# Side-chain requirements of a minibinder for a CheW-like domain

The surface covered on the target, a bacterial CheW-like domain-containing protein, combines largely hydrophobic strands, a neighboring helix and loops bearing polar and charged groups. A 65-residue minibinder meets it mainly through its first and third helices.

Target sequence: MIKVVENKNTDPISEDRVSVIEINGYLFGVDILKSKEVFPLPSFTAVPNTREFVLGVFNLRGEIYPLVDISLVLGLEPKPVQSSDMVMLLEGDRAGVGIITDRIHGVHLISSNSIKSAKGSISLEMQEFISGMVTDRSTEIYLLNLERVISTLTSNTIN

Starting binder: SNPDALTELIMKFLMMSGEEKEEIFGPPSEESDEEVAERLQEIVEEYPGASAEELIAILKARARQ

Predicted complex (target, then binder):
Amino acid sequence: MIKVVENKNTDPISEDRVSVIEINGYLFGVDILKSKEVFPLPSFTAVPNTREFVLGVFNLRGEIYPLVDISLVLGLEPKPVQSSDMVMLLEGDRAGVGIITDRIHGVHLISSNSIKSAKGSISLEMQEFISGMVTDRSTEIYLLNLERVISTLTSNTIN
Amino acid sequence: SNPDALTELIMKFLMMSGEEKEEIFGPPSEESDEEVAERLQEIVEEYPGASAEELIAILKARARQ
Repeated sequence: MIKVVENKNTDPISEDRVSVIEINGYLFGVDILKSKEVFPLPSFTAVPNTREFVLGVFNLRGEIYPLVDISLVLGLEPKPVQSSDMVMLLEGDRAGVGIITDRIHGVHLISSNSIKSAKGSISLEMQEFISGMVTDRSTEIYLLNLERVISTLTSNTIN
Repeated sequence: SNPDALTELIMKFLMMSGEEKEEIFGPPSEESDEEVAERLQEIVEEYPGASAEELIAILKARARQ
């Protein structure tokens, strides 16, 4: 609901939009402004002798991007690659990376008032990368701290 | 080999501008992902112990020739 009826260009004040992705049975919310594009898993080139989270590289309309599995960053088991997988291209200030997912669930509206702490709900490893959680029809959605995820992927801190 | 060096080099693509990538690898449609992957693997093997920053500097220097 627009709070100012006469203002046709105002976004809702109390609502945020997240793209919801599924990885290893968990649902994660990604700020829609950081999710540039979603698409089926493309052809990609695996690169041997990399850390496990790097699946390889792929070409999207002439640009080369890394394809990564963030499961290990989140303290989860590595994700098996399946032909049905979807990729979310993240693009921030200094990042362009394809995140492999089991599924893309679309865009959800969330209210900042509904965001709770994820502490005690998930492992300590995952908590570092989660800014909060929301419950949507009995399903928990964990809000990803993309800055922290990207920082970890671009530094040599994953063990 | 050292997976950290190749991993860091690949992930540094996230930090490069399109102009920078084009300087090293040519226009977007000129090199395939296979060719890029091969060049990154080769430079890491050619300069064992070099950091990702050093390897990027070498790639840029070669592109200017």

All structures are modelled, and every effect on binding comes from a computed assessment of the interface rather than from an experiment. Each mutant is made from, and compared with, the best design so far; its mutations are carried forward only where stated.

## p.Pro3Glu and p.Lys21Leu

Binder Pro3 rests on target Thr50, while Lys21 grazes target Glu63, Ile64 and Tyr65. Mutating both is predicted to diminish binding. Glu3 extends to target Asn49 and Arg51, but Leu21 leaves Glu63, possibly forfeiting a charge attraction.

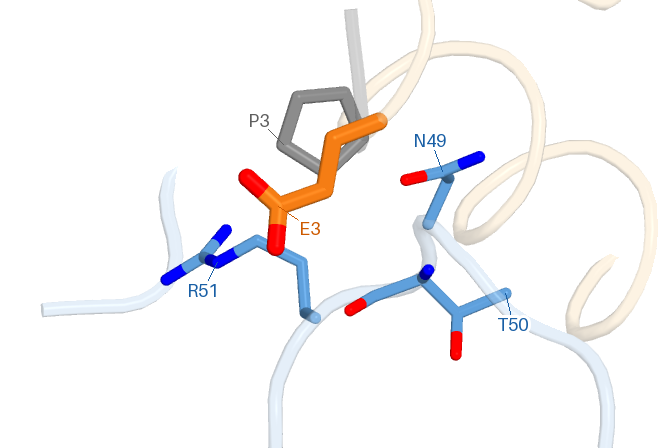
Mutation p.Pro3Glu, with the old side chain gray, the new one orange, and target Asn49, Thr50 and Arg51 blue. Each close-up shows one of several predicted models, with close polar atoms joined by dashes; the text counts only contacts that most of the models share.

## p.Ala37Arg and p.Gln41Tyr

In binder helix 3, Ala37 brushes target Thr45, Val47 and Val57, and Gln41 lies against target Val47 and Pro48. The predicted loss is large. Tyr41 keeps its partners, whereas Arg37 only skims target Ile64, suggesting that a long, charged chain fits poorly beside the valines.

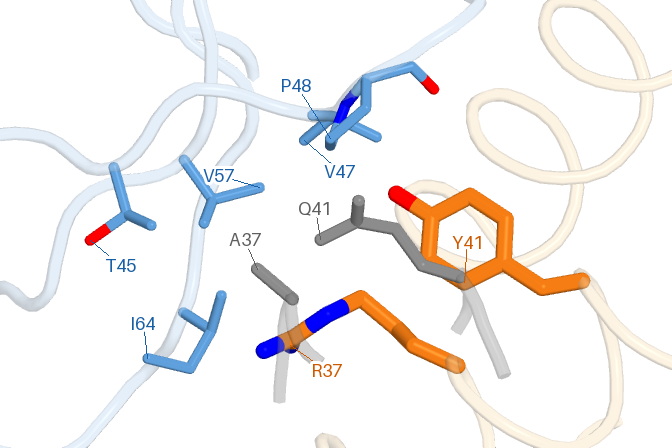
Mutations p.Gln41Tyr and p.Ala37Arg with target Val47, Pro48 and Val57.

## p.Asp4Leu

Binder Asp4 forms a salt bridge with target Arg51 and contacts target Asn156. The mutant ranks about the same. Leu4 lies against Arg51, so the bridge appears dispensable or replaceable by packing.

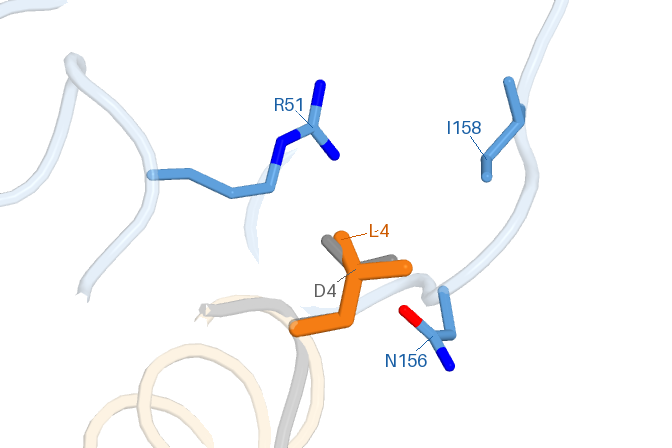
Mutation p.Asp4Leu with target Arg51 and Asn156.

## p.Thr7Val

Thr7, in binder helix 1, hydrogen-bonds to the target's Arg51 backbone and contacts its Phe53. Valine is computed to be strongly unfavorable, and no reliable binding mode emerges. Because the two side chains are similar in shape, the missing hydroxyl is the likely cause.

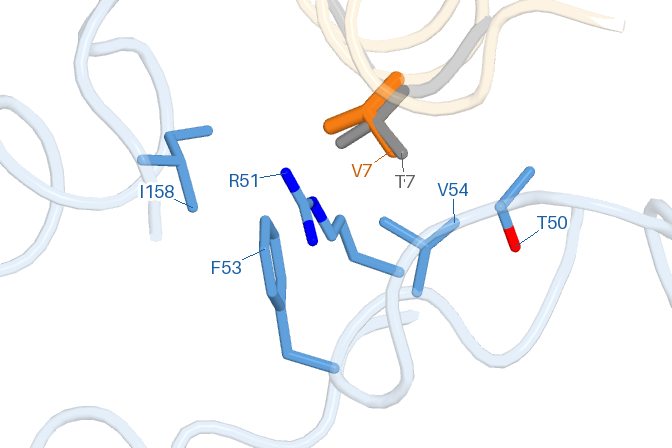
Mutation p.Thr7Val with target Arg51 and Phe53.

## p.Ile10Trp, p.Lys12Gln and p.Pro28His

Binder Ile10 sits against target Val47 and Val54, Lys12 grazes target Thr154, and loop residue Pro28 meets target Gly62. This mutant ranks far worse and cannot be placed with confidence. Tryptophan may crowd the valines, although its effect is not isolated.

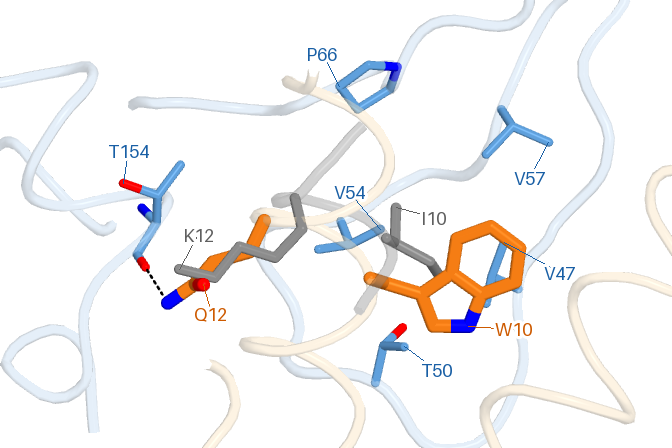
Mutations p.Ile10Trp and p.Lys12Gln with target Val47, Val54 and Thr154.

## p.Ile10Tyr

Here binder Ile10, the partner of target Val47 and Val54, changes alone. A large predicted loss follows. Tyr10 contacts target Val47 and Val57, while binder Asp33 loses its hydrogen bonds to target Thr45, as though the ring displaces helix 3.

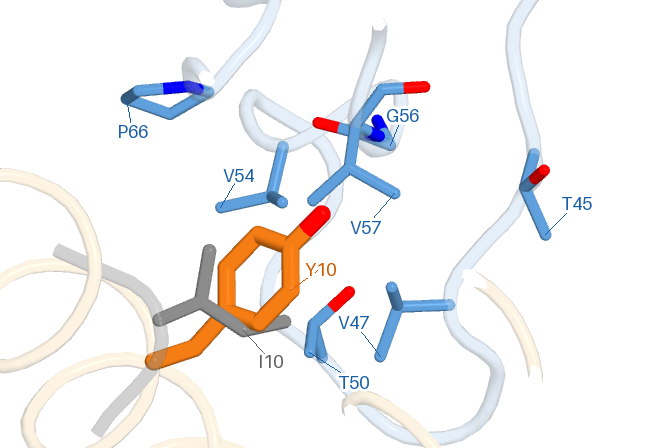
Mutation p.Ile10Tyr with target Val47, Val54 and Val57.

## p.Asp4Asn and p.Lys21Glu

Binder Asp4 pairs with target Arg51, and Lys21, in helix 2, lies near target Glu63. The mutant underperforms in silico. Asn4 still contacts Arg51, but Glu21 brings a negative charge close to Glu63. Since leucine is tolerated at position 4, that repulsion is the likelier explanation.

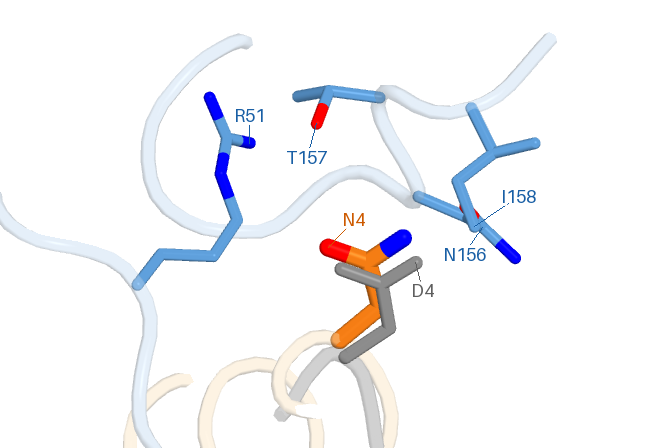
Mutation p.Asp4Asn with target Arg51 and Asn156.

## p.Leu6Ala

Binder Leu6 covers target Val47 and Thr50. Shortening it is predicted to diminish binding. Ala6 scarcely reaches target Asn49 and Thr50, probably leaving this loop less buried.

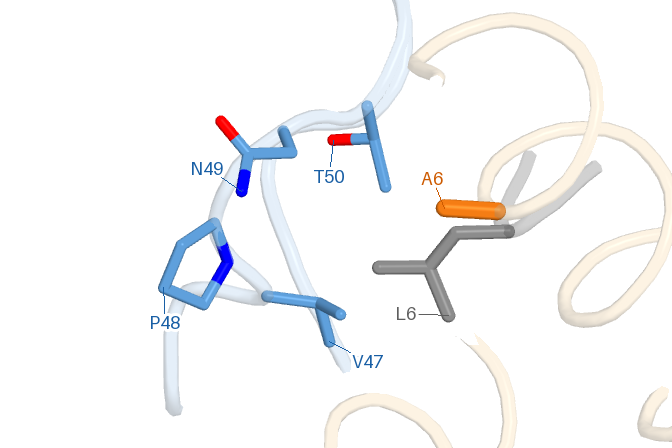
Mutation p.Leu6Ala with target Val47, Asn49 and Thr50.

## p.Ser1Thr, p.Thr7Tyr and p.Met15Arg

Binder Ser1 skims target Asn49, Thr7 bonds to the target's Arg51 backbone, and Met15 contacts target Arg94. The combination is computed to be highly unfavorable, with no dependable bound arrangement. Tyrosine presumably holds its hydroxyl too far out, and Arg15 may repel Arg94.

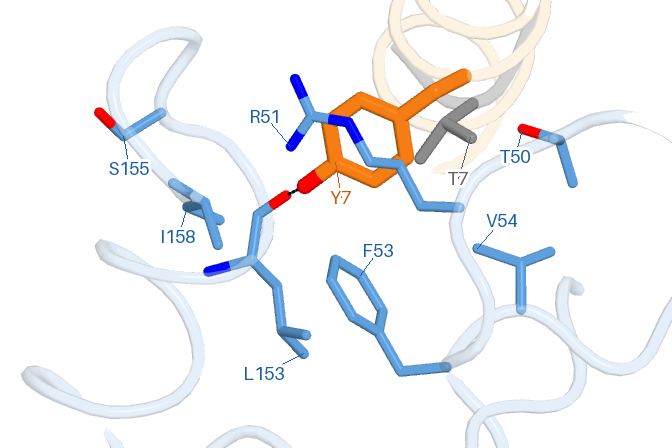
Mutation p.Thr7Tyr with target Arg51 and Phe53.

## p.Glu31Leu

Glu31, in a binder loop, makes only glancing contact with target Asn59 and Ile64. Leucine brings a predicted gain and is carried forward. Leu31 remains equally peripheral, and although binder Met15 now reaches target Ile150, the contacts offer no clear explanation.

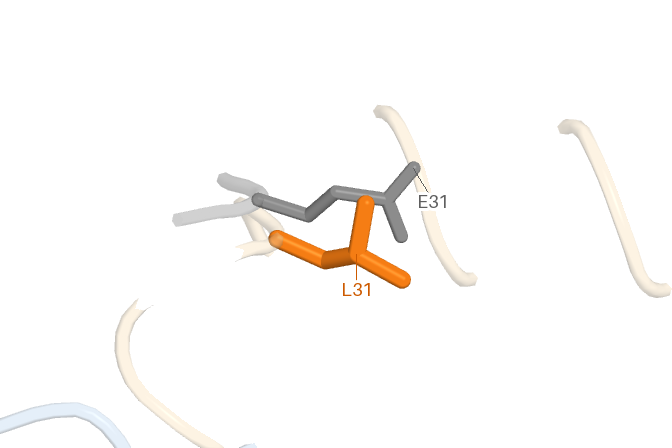
Mutation p.Glu31Leu, with no target residue close enough to draw.

## p.Thr7Val, p.Ser29Pro and p.Glu34Val

Binder Thr7 bonds to the target's Arg51 backbone, Ser29 brushes target Gly62, and Glu34 rests on target Thr45. The mutant ranks far worse, and its placement is uncertain. Losing the position 7 hydroxyl could suffice, given p.Thr7Val alone.

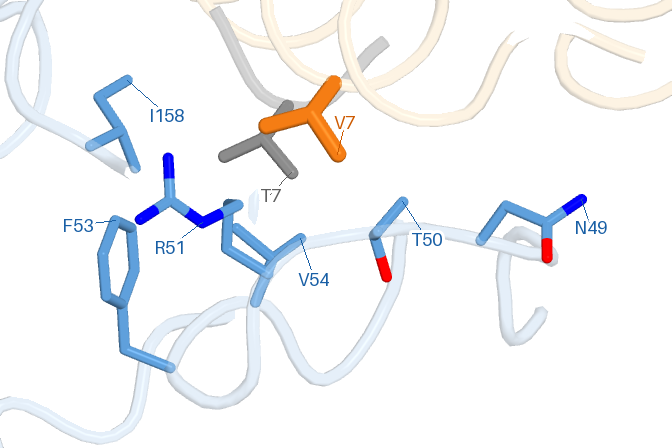
Mutation p.Thr7Val with target Thr50, Arg51 and Phe53.

## p.Asn2Gln and p.Ala37Val

Binder Asn2 lightly touches target Asn49, as Ala37 does target Thr45, Val47 and Val57. The pair is predicted to boost binding, and both mutations are kept. Gln2 stays marginal, whereas Val37 settles against both valines and binder Asp33 shifts its hydrogen bonding to target Asn59. A small branched side chain plausibly fills space that alanine leaves empty.

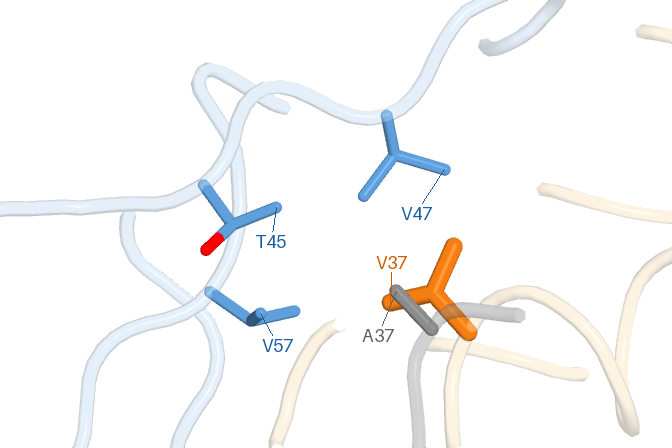
Mutation p.Ala37Val with target Thr45, Val47 and Val57.

## p.Asp4Glu, p.Met15Ala and p.Val37Ala

Binder Asp4 pairs with target Arg51, Met15 now contacts target Val97 and Thr154, and Val37 covers target Val47 and Val57. The result is a predicted loss. Glu4 lacks the salt bridge and both alanines give up hydrophobic packing, which probably matters more.

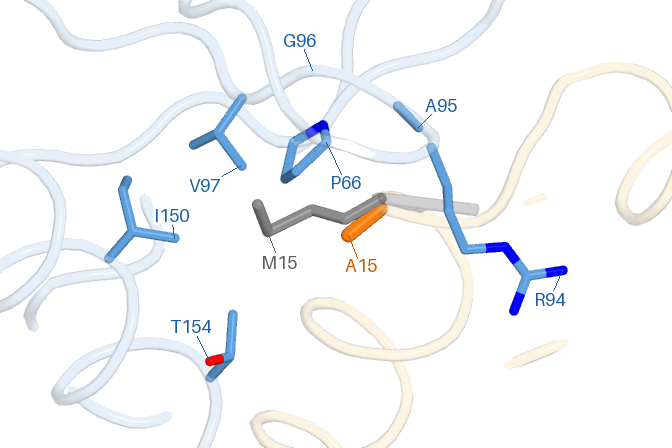
Mutation p.Met15Ala with target Ala95, Val97 and Thr154.

## p.Met11Phe

Binder Met11 nestles among target Phe53, Pro66, Val68, Leu153 and Thr154. Phenylalanine underperforms in silico. It retains these partners, but binder Leu14 and Val37 lose target Val57, and Met15 loses target Val97. The rigid ring may prop the surfaces apart where flexible methionine adapts.

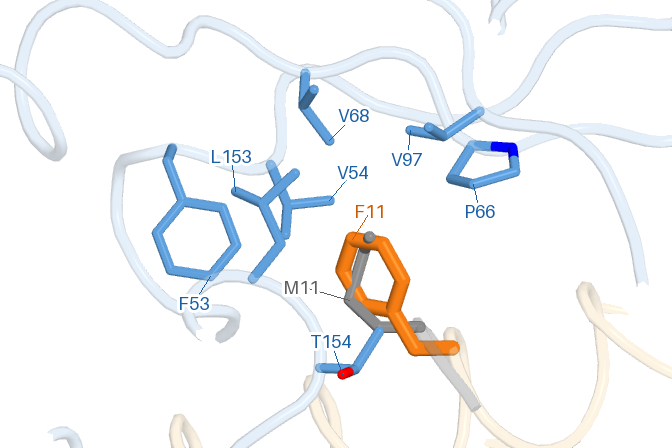
Mutation p.Met11Phe with target Phe53, Pro66, Val68 and Leu153.

## p.Pro3Ala, p.Thr7Ser and p.Gly18Lys

Binder Pro3 contacts target Asn49 and Thr50, Thr7 bonds to the target's Arg51 backbone, and the Gly18 backbone bonds to target Glu63. The mutant outperforms the best design so far in silico and replaces it. Ala3 retains Thr50, Ser7 preserves the hydrogen bond that valine cannot make, and Lys18 lies against Glu63. Charge complementarity may help, but no single mutation can be credited.

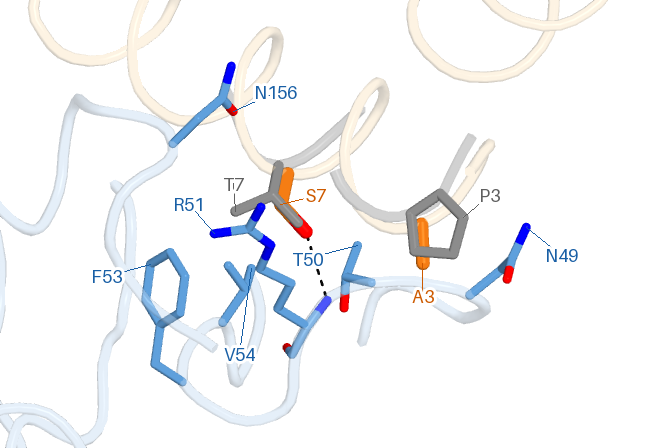
Mutations p.Thr7Ser and p.Pro3Ala with target Thr50 and Arg51.

## p.Ala3Ser, p.Met16Glu and p.Val36Met

Binder Ala3 meets target Thr50, Met16 grazes target Arg94 and Ala95, and Val36 contacts target Ile64. Together the mutations are computed to be unfavorable. Ser3 adds hydrogen bonds to the target backbone, Glu16 forms a salt bridge with Arg94, and Met36 keeps Ile64. However, binder Ile10 loses target Val47 and Asp33 its bonds to target Asn59, which may outweigh these additions.

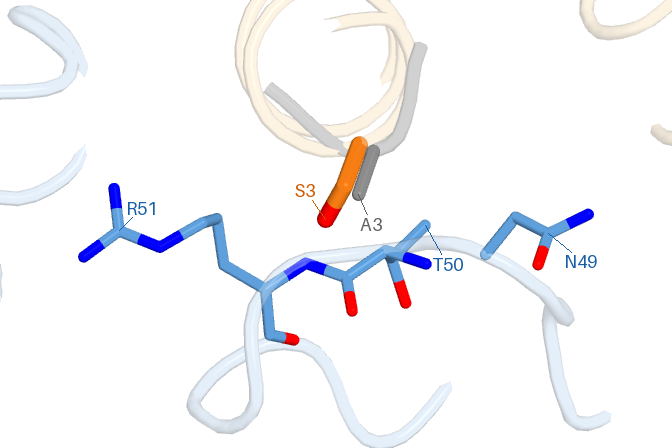
Mutation p.Ala3Ser with target Asn49, Thr50 and Arg51.

## p.Ala57Glu

Binder Ala57, in helix 4, has no persistent contact with the target. Predicted binding is essentially unchanged. Glu57 likewise finds no partner, consistent with a position outside the interface.

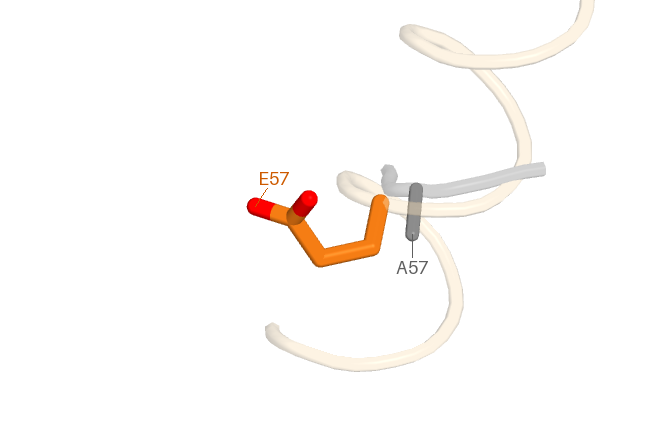
Mutation p.Ala57Glu, with no target residue near enough to show.

## p.Ile10Leu, p.Met15Gln and p.Lys21Leu

Binder Ile10 contacts target Val47, Met15 contacts target Val97, and Lys21 now pairs with target Glu63 and bonds to the target's Ile64 backbone. The predicted loss is large. Leu10 shifts to target Val57, Gln15 only skims the surface, and Leu21 disengages. Lost packing and lost charge pairing may both contribute.

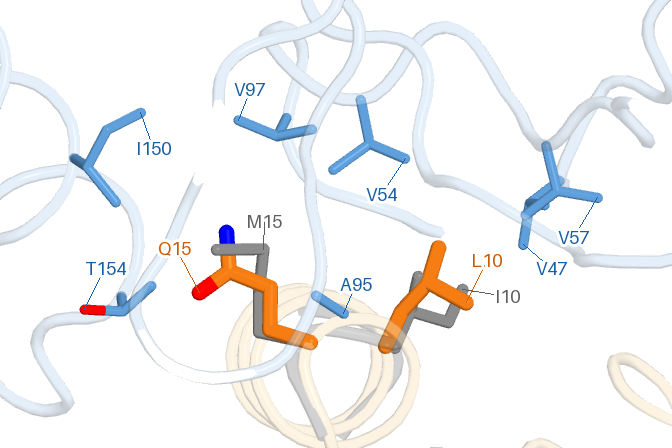
Mutations p.Met15Gln and p.Ile10Leu with target Val47, Val57 and Val97.

## p.Glu34Asn

Binder Glu34 touches and hydrogen-bonds to target Thr45. The mutant ranks about level with the best design so far. Asn34 hardly reaches Thr45, suggesting that this bond contributes little.

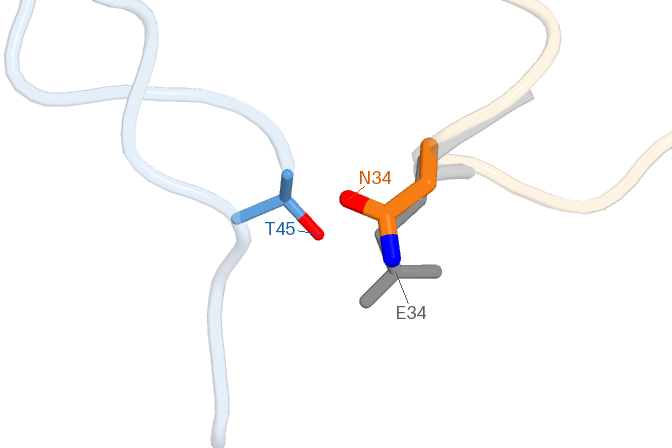
Mutation p.Glu34Asn with target Thr45.

## The resulting design and the target's preferences

The best design overall carries p.Asn2Gln, p.Pro3Ala, p.Thr7Ser, p.Gly18Lys, p.Glu31Leu and p.Ala37Val. It ranks far better than the starting binder, and its interface is predicted with confidence.

Final binder: SQADALSELIMKFLMMSKEEKEEIFGPPSELSDEEVVERLQEIVEEYPGASAEELIAILKARARQ

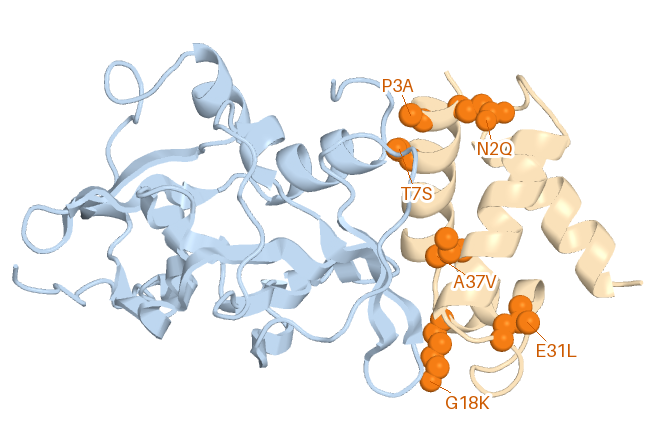
The final complex, with the target pale blue, the binder pale orange and the mutated side chains as orange spheres.

The predictions favor a small hydroxyl-bearing residue, serine or threonine, at binder position 7, bonded to the target's Arg51 backbone. Around it, helix 1 is best served by nonaromatic hydrophobic side chains: Leu6 on target Thr50, Ile10 on target Val47, Met11 among target Phe53, Pro66, Val68 and Leu153, and probably Met15 on target Val97. Binder Leu14 and Asp33 also sit in the interface, although neither is tested by mutation.

Combined mutants suggest valine at binder position 37 against target Val47 and Val57, and lysines at 18 and 21 beside target Glu63. Leucine is favored over glutamate at 31 for unclear reasons, while binder positions 4, 34 and 57 tolerate some change. The predictions argue against removing the hydroxyl at 7, shortening Leu6 or placing aromatic rings at 10 or 11 and, less certainly, against arginine at 37 or an acidic residue at 21.